The target was an MmcQ/YjbR family DNA-binding protein from Nocardia.

Target sequence: MTATGDDVRSYALALPATTEEFAWGMPIFKVERRLFLTLPEDETSMAVRCPVVDRDELVQAEPDKFWIAGHEANNPWVRVRLAALDDLAEMRDIVLDSWRLAAPASLVADTVEAS

The site lay across several strands and their adjoining loops. It combined nonpolar and aromatic side chains with charged ones, including a group of arginines. The starting binder was a 79-residue miniprotein.

Starting sequence: SNNMTKEELKQSVADLASDLKGALAAKEKAGGAAFKELQDIEAWFRVMLEETKQDLKEALIKEGESPEKAEELVEEAMQ

A model of the two together, with the target as the first chain:
Amino acid sequence: MTATGDDVRSYALALPATTEEFAWGMPIFKVERRLFLTLPEDETSMAVRCPVVDRDELVQAEPDKFWIAGHEANNPWVRVRLAALDDLAEMRDIVLDSWRLAAPASLVADTVEAS
Amino acid sequence: SNNMTKEELKQSVADLASDLKGALAAKEKAGGAAFKELQDIEAWFRVMLEETKQDLKEALIKEGESPEKAEELVEEAMQ
């Protein structure tokens, strides 16, 4: 079963302190004012926070799932093809990791254990 | 993590400002799907830049700068 934009939205909004806004015609998701997820207009992909070193490794290992758009080479986020993900659990892990990177350290410590 | 040093924040502000300028220049030339992708890229750059500017300002104030001086230093980092 491939993840849809609705699946992503439902999971993201269930995360603590997460809100949805609309910017430039697309849903964006923030935890306490920090962006961690966008759903571009057609909702076939999402963009999430990912450290540059980790992102580069993901793109190299799984280019069918992850890519970098032009002008993003030095920035800590990655684009994800939703239909290429193995299952909903993989989608949830990717979104949660991004949320953890954006959320204040105290919120992460209080809400989920650090891995 | 969310904890960057003042020096890392300064560099990030400069890099994000430069990257935003590049994305906006590319968007001027784009049409169709490329334009929409660049709008999402612009959104990321604009929000991340504002977040990072605020983080830098707060770090400077915590280190003893006045709010006025902190704002000046943030503005300098964008250049």

All structures and binding effects described here were estimated by computation and would require experiments to confirm.

The binder engaged the site mainly through its second helix. Binder W44, F45, V47 and M48 lay against a target surface that included L35, H71 and W77, flanked by salt bridges from binder K36 and D40 at one end and E51 and D55 at the other. Each design was made from the best binder so far, termed the baseline, and compared with it.

Design 1 substituted E to M at position 37 and F to W at position 45, and owing to this pair the predicted complex weakened greatly. In the second helix, binder E37 had rested on target A69, and F45 on target H71, N75 and W77. The larger indole may have fitted poorly there, but the variant could not be placed reliably, and neither substitution could be singled out.

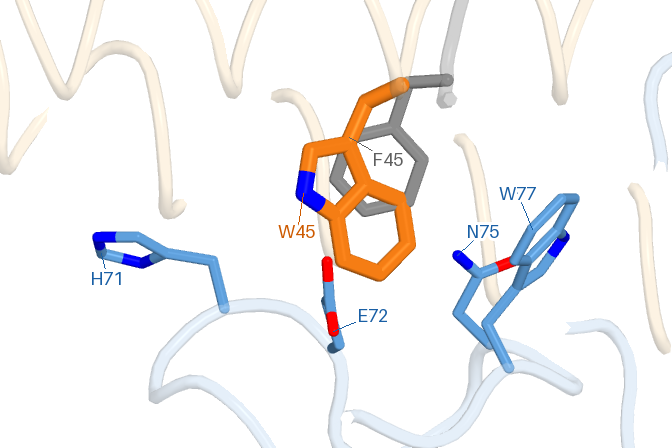
F to W at position 45 beside target H71, E72, N75 and W77, with the old side chain in gray, the new one in orange and target residues in blue. In every panel, a dashed line is a polar contact in that particular model; the text follows the consensus of the predictions, so the two can differ.

When design 2 introduced E to R at position 42 and M to H at position 48, the binder was predicted to bind far less strongly. Binder E42 had only grazed target W24, whereas M48 had lain against target R49 and W77. No dependable binding mode emerged. A rigid, polar imidazole was plausibly a poor replacement for flexible, nonpolar methionine.

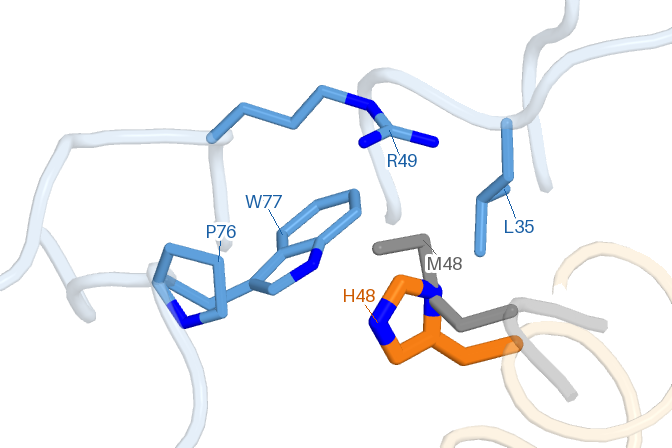
M to H at position 48, with target L35, R49, P76 and W77.

In design 3, the outcome of A to Q at position 23 and M to R at position 48 was a large loss in predicted engagement. Binder A23, in the first helix, had been at the margin of target H71. The new arginine would have brought positive charge close to target R49, although the variant's placement was too uncertain to show this. The starting binder remained the baseline.

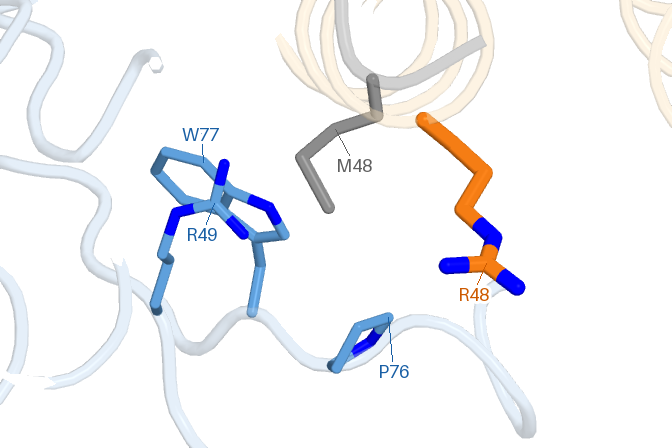
M to R at position 48, with target R49, P76 and W77.

For design 4, the variant with K to W at position 36 and V to M at position 47, predicted binding strength shrank sharply. Binder K36 had formed a salt bridge with target E41, which tryptophan could not supply, and compact V47 had sat against target L35. Lost charge pairing or crowding could have been responsible, but no trustworthy arrangement was obtained.

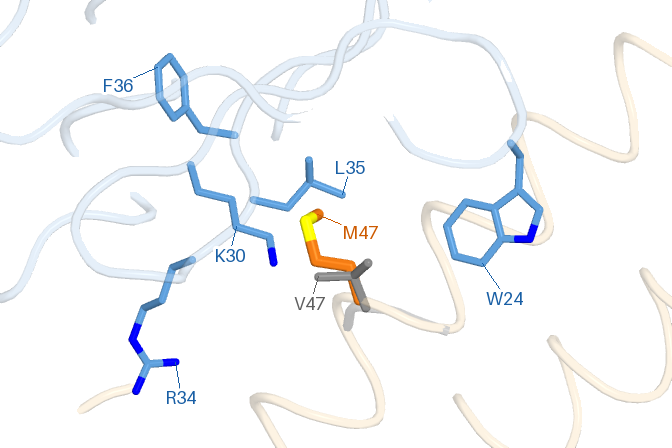
V to M at position 47, with the variant laid onto the earlier design's pose near target W24, K30, R34, L35 and F36.

Design 5 combined A to L at position 26 with E to R at position 51, and the modelled complex weakened greatly as a result. Binder A26 had touched target H71. Binder E51 had lain along target R34, paired with R49 and hydrogen-bonded to the L35 backbone. The variant's orientation was unresolved, but reversing the charge between these arginines would be expected to turn attraction into repulsion.

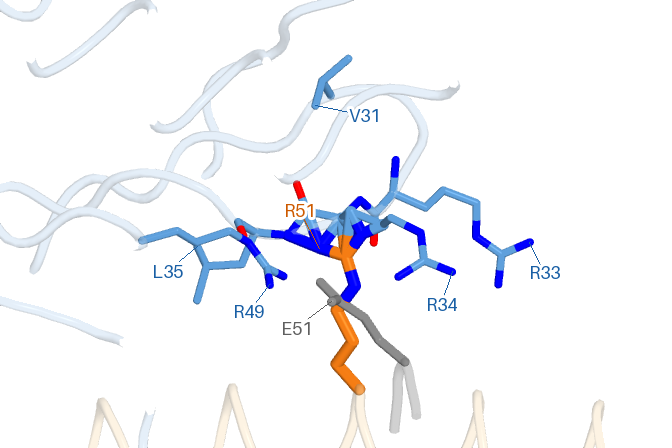
E to R at position 51, with target V31, R33, R34, L35 and R49.

With S to M at position 1 and D to N at position 15, design 6 was predicted to bind more strongly. The binder's terminal serine had brushed target L101, and methionine instead brushed R34 and A103 to A105. Position 15, in the first helix, made no lasting contact in either form. Elsewhere, binder W44 gained packing against target E72 and N75, and F45 against E72, while A26 and E37 lost their packing and D40 its hydrogen bond to target T38. The substituted residues' own contacts explained little of the gain. Both were carried into the new baseline.

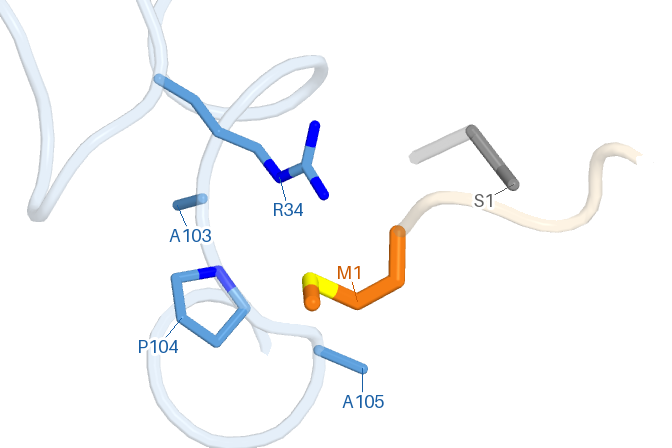
S to M at position 1, with the old binder laid onto the new pose near target R34, A103, P104 and A105.

The outcome of F to Y at position 45 and E to A at position 58, in design 7, was a large loss in computed engagement. Binder F45 had contacted target H71 and E72, but tyrosine kept only H71. Alanine gave up the salt bridge from binder E58 to target R33. The binder shifted, with I41 and W44 moving onto target H71 and R46 leaving target W24. The added hydroxyl may have been hard to accommodate against this loop.

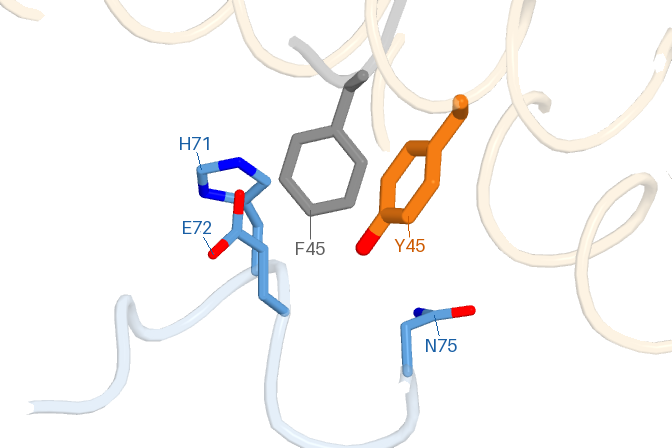
F to Y at position 45, with target H71, E72 and N75.

For design 8, carrying F to H at position 45 and E to N at position 51, predicted binding strength fell steeply. Histidine packed against target H71 and hydrogen-bonded to its backbone, but lost E72. Asparagine formed hydrogen bonds with target R33, R34, L35 and R49 at the cost of the glutamate's salt bridges to R34 and R49. The binder also shifted. Neutral hydrogen bonds apparently could not make up for the lost charge pairing and packing.

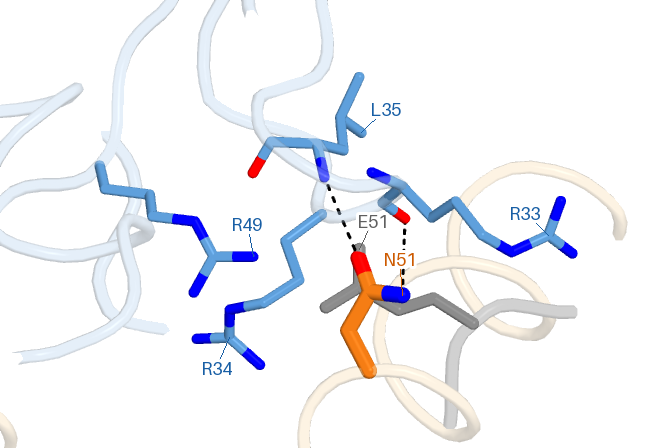
E to N at position 51, with target R33, R34, L35 and R49.

Design 9 introduced D to P at position 19 and K to L at position 36, owing to which the predicted complex weakened. Binder D19 had only skimmed target H71 and N75, and proline packed against H71, while leucine lost the lysine's salt bridge to target E41. That loss, or proline's tendency to distort a helix, may have outweighed the added packing.

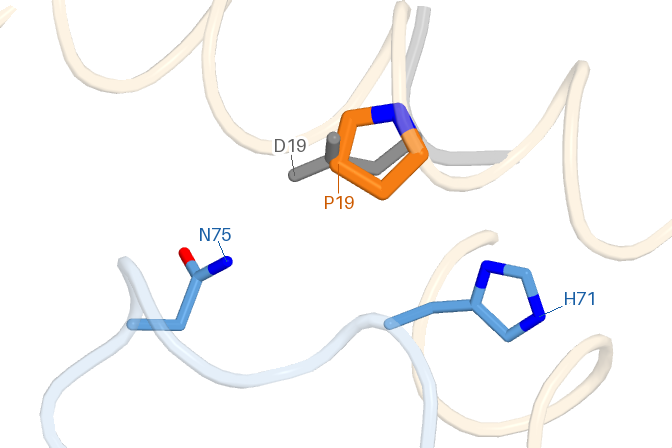
D to P at position 19, with target H71 and N75.

Edited by L to M at position 38 and E to D at position 51, design 10 was expected to bind far less strongly. Binder L38 had made glancing contact with target H71, and methionine made none that persisted. Aspartate kept the negative charge but scarcely reached target R34, L35 and R49, losing the salt bridges and the backbone hydrogen bond. Being shorter by one methylene, it suggested that reach mattered here as well as charge.

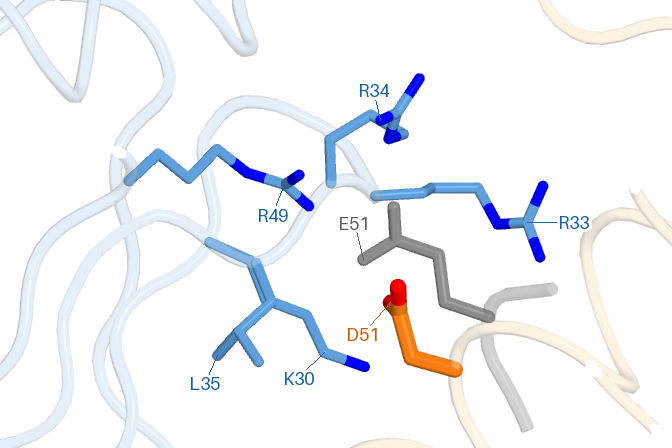
E to D at position 51, with target K30, R33, R34, L35 and R49.

In design 11, the outcome of A to E at position 26 and E to R at position 58 was essentially no change in predicted engagement. Position 26 lost its faint contact with target H71, and position 58 exchanged a salt bridge to target R33 for a like charge near R34. The binder shifted, with D40 leaving target M26 and P40, and I41 leaving target A69. New packing of binder M1 against target R49, P76 and L101 may have compensated. Design 6 remained the baseline.

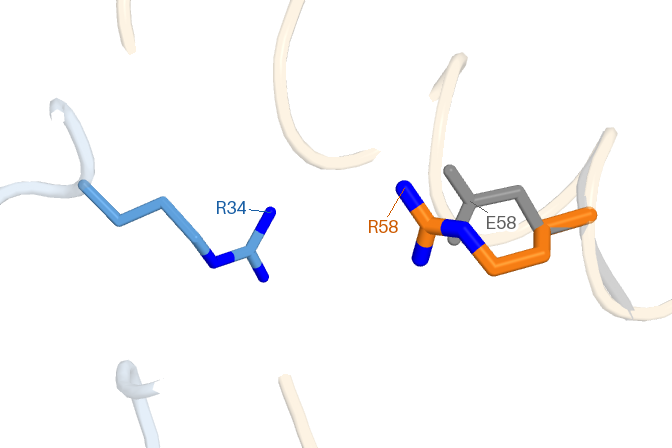
E to R at position 58, with the old binder laid onto the new pose near target R34.

For design 12, with D to S at position 19 and D to W at position 55, computed binding strength dropped greatly. Binder D19 had been peripheral, whereas D55 had formed salt bridges with target R33 and R34. Replacing that carboxylate with a bulky, neutral ring seemed the likelier cause, though no credible complex was available to examine.

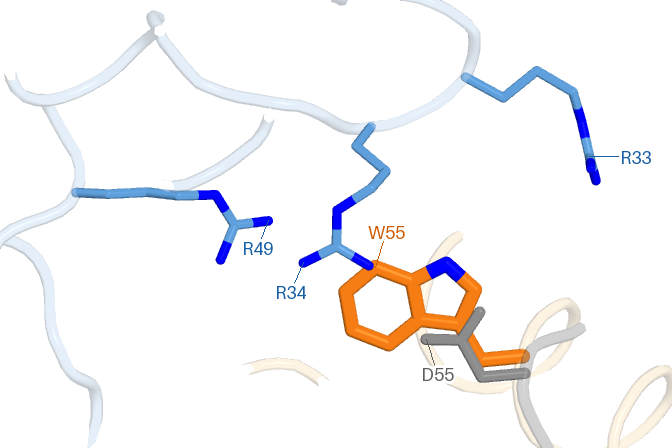
D to W at position 55, with target R33, R34 and R49.

Design 13 substituted A to V at position 23 and Q to K at position 39, and together these strengthened the predicted complex. Binder A23 had packed against target H71 in the baseline, and valine did likewise, perhaps covering more of the ring. Position 39, in the second helix, had no persistent target contact before or after. The contacts thus offered no clear explanation. Both substitutions were kept, and this design became the baseline.

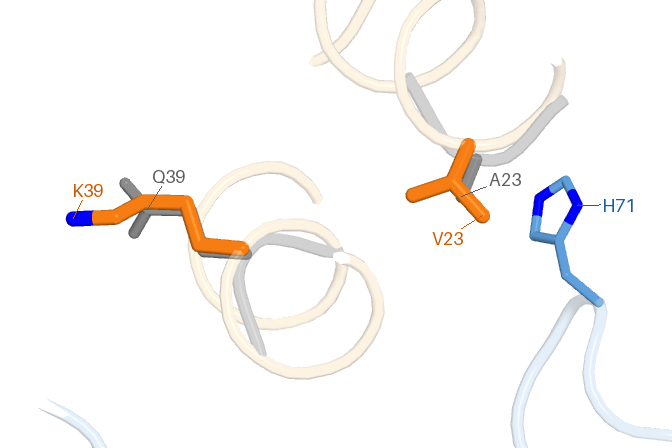
A to V at position 23 and Q to K at position 39, with target H71.

When design 14 introduced I to N at position 41 and R to L at position 46, the binder was predicted to bind less strongly. Binder I41 had packed against target A69 and G70, whereas asparagine offered a hydrogen bond to the G70 backbone. Leucine retained the arginine's contact with target W24. Binder D40 also came near the like-charged target E41, and binder Q54 left target R33. The loop may have been better served by nonpolar packing than by a hydrogen bond.

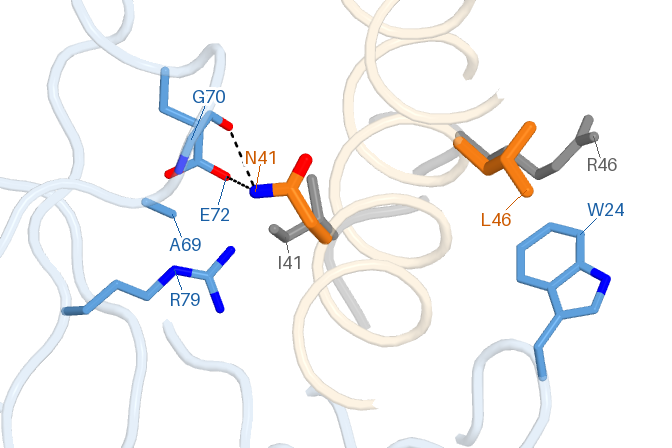
I to N at position 41 and R to L at position 46, with target W24, A69, G70, E72 and R79.

The outcome of D to K at position 40 and E to W at position 51, in design 15, was a large loss in modelled engagement. Binder D40 had rested on target M26 and P40, and E51 had paired with target R34 and R49. The variant had no well-defined placement. Tryptophan could not have preserved those salt bridges, although the charge reversal at position 40 may also have contributed.

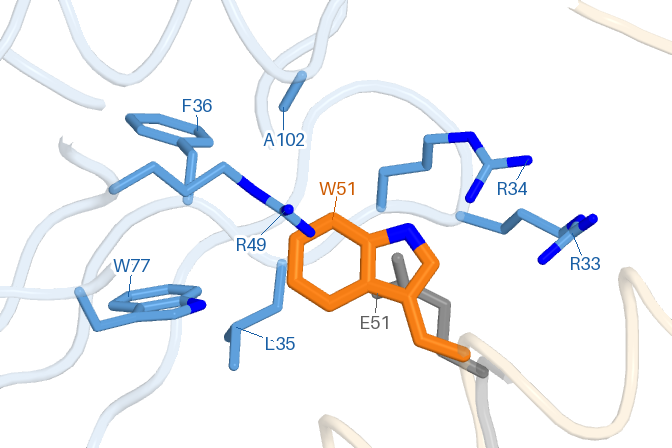
E to W at position 51, with the variant laid onto the earlier design's pose near target R33, R34, L35, F36, R49, W77 and A102.

For design 16, bearing W to Y at position 44 and Q to R at position 54, predicted binding strength grew. Tyrosine kept the tryptophan's contacts with target E72, N75 and W77 and added L35. Arginine packed against target R33, as glutamine had, and gained a hydrogen bond to its backbone despite their like charges. Binder I41 gained target E72 and F45 gained N75, while M48 left W77, and D55 and E58 lost their salt bridges to R33. The smaller ring may have let the helix settle more closely, but its effect was not separated from the arginine's. Both entered the baseline.

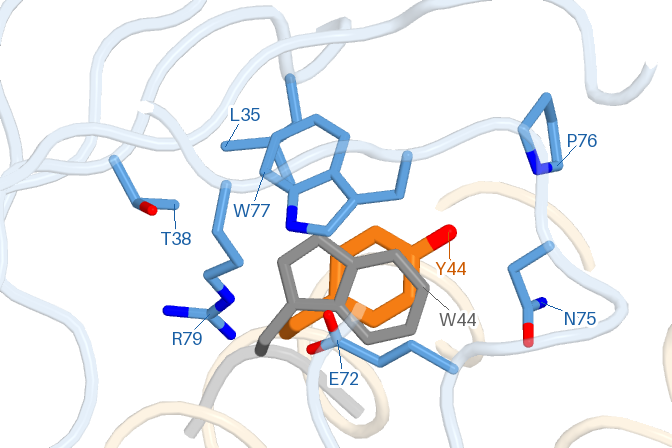
W to Y at position 44, with target L35, T38, E72, N75, P76, W77 and R79.

Design 17 made K to Q at position 39 and F to Q at position 45, and owing to these the predicted complex weakened. Position 39 reverted to its starting residue, still without steady target contact. At position 45, packing against target H71, E72 and N75 gave way to a hydrogen bond with the H71 backbone. Losing the phenyl ring was the more evident explanation, although the reversion could not be excluded.

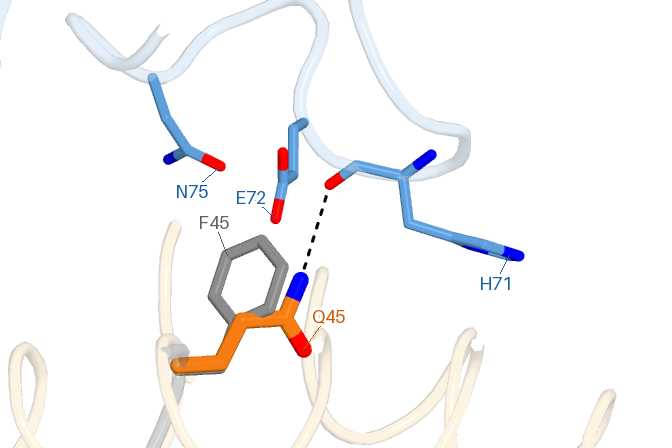
F to Q at position 45, with target H71, E72 and N75.

Design 16 was the best overall, with a confidently modelled interface and far better predicted binding than the starting binder. It carried M1, N15, V23, K39, Y44 and R54.

Final sequence: MNNMTKEELKQSVANLASDLKGVLAAKEKAGGAAFKELKDIEAYFRVMLEETKRDLKEALIKEGESPEKAEELVEEAMQ

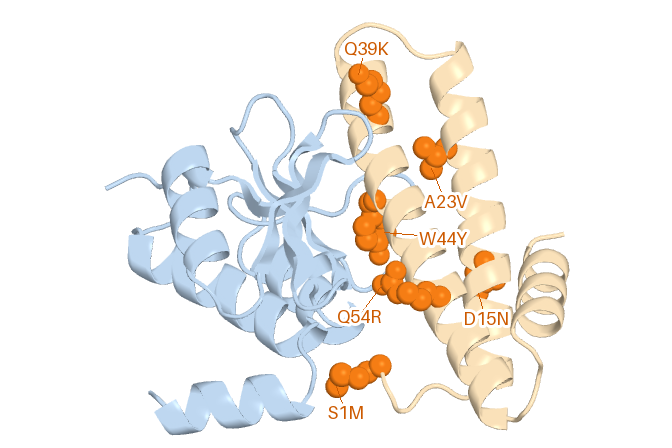
The final complex, with the target in pale blue, the binder in pale orange and side chains that differ from the start as orange spheres.

The predictions favored a helix with a nonpolar and aromatic center, although paired substitutions left each positional preference an inference. Binder Y44 lay against target L35, E72, N75 and W77, and F45 against H71, E72 and N75. Every design that replaced F45, whether with a larger ring or a more polar side chain, fared worse. Nonpolar residues surrounded this pair, with I41 on target A69 and E72, V23 on H71, V47 on I28 and L35, and M48 on L35. Binder D40 on target M26 and P40, A43 on A23, and R46 on W24 completed the surface.

At the target's arginines, the predictions favored glutamate at binder position 51, with the charge and length to pair with R34 and R49 while hydrogen-bonding to the L35 backbone. They also favored retaining D55 opposite R34, and accommodated R54 against the R33 backbone. The changes they disfavored were shortening, neutralizing or reversing E51, removing the charge of K36, D40 or D55, lengthening V47, and trading packing at positions 41, 45 or 48 for polar groups, even where a new hydrogen bond formed.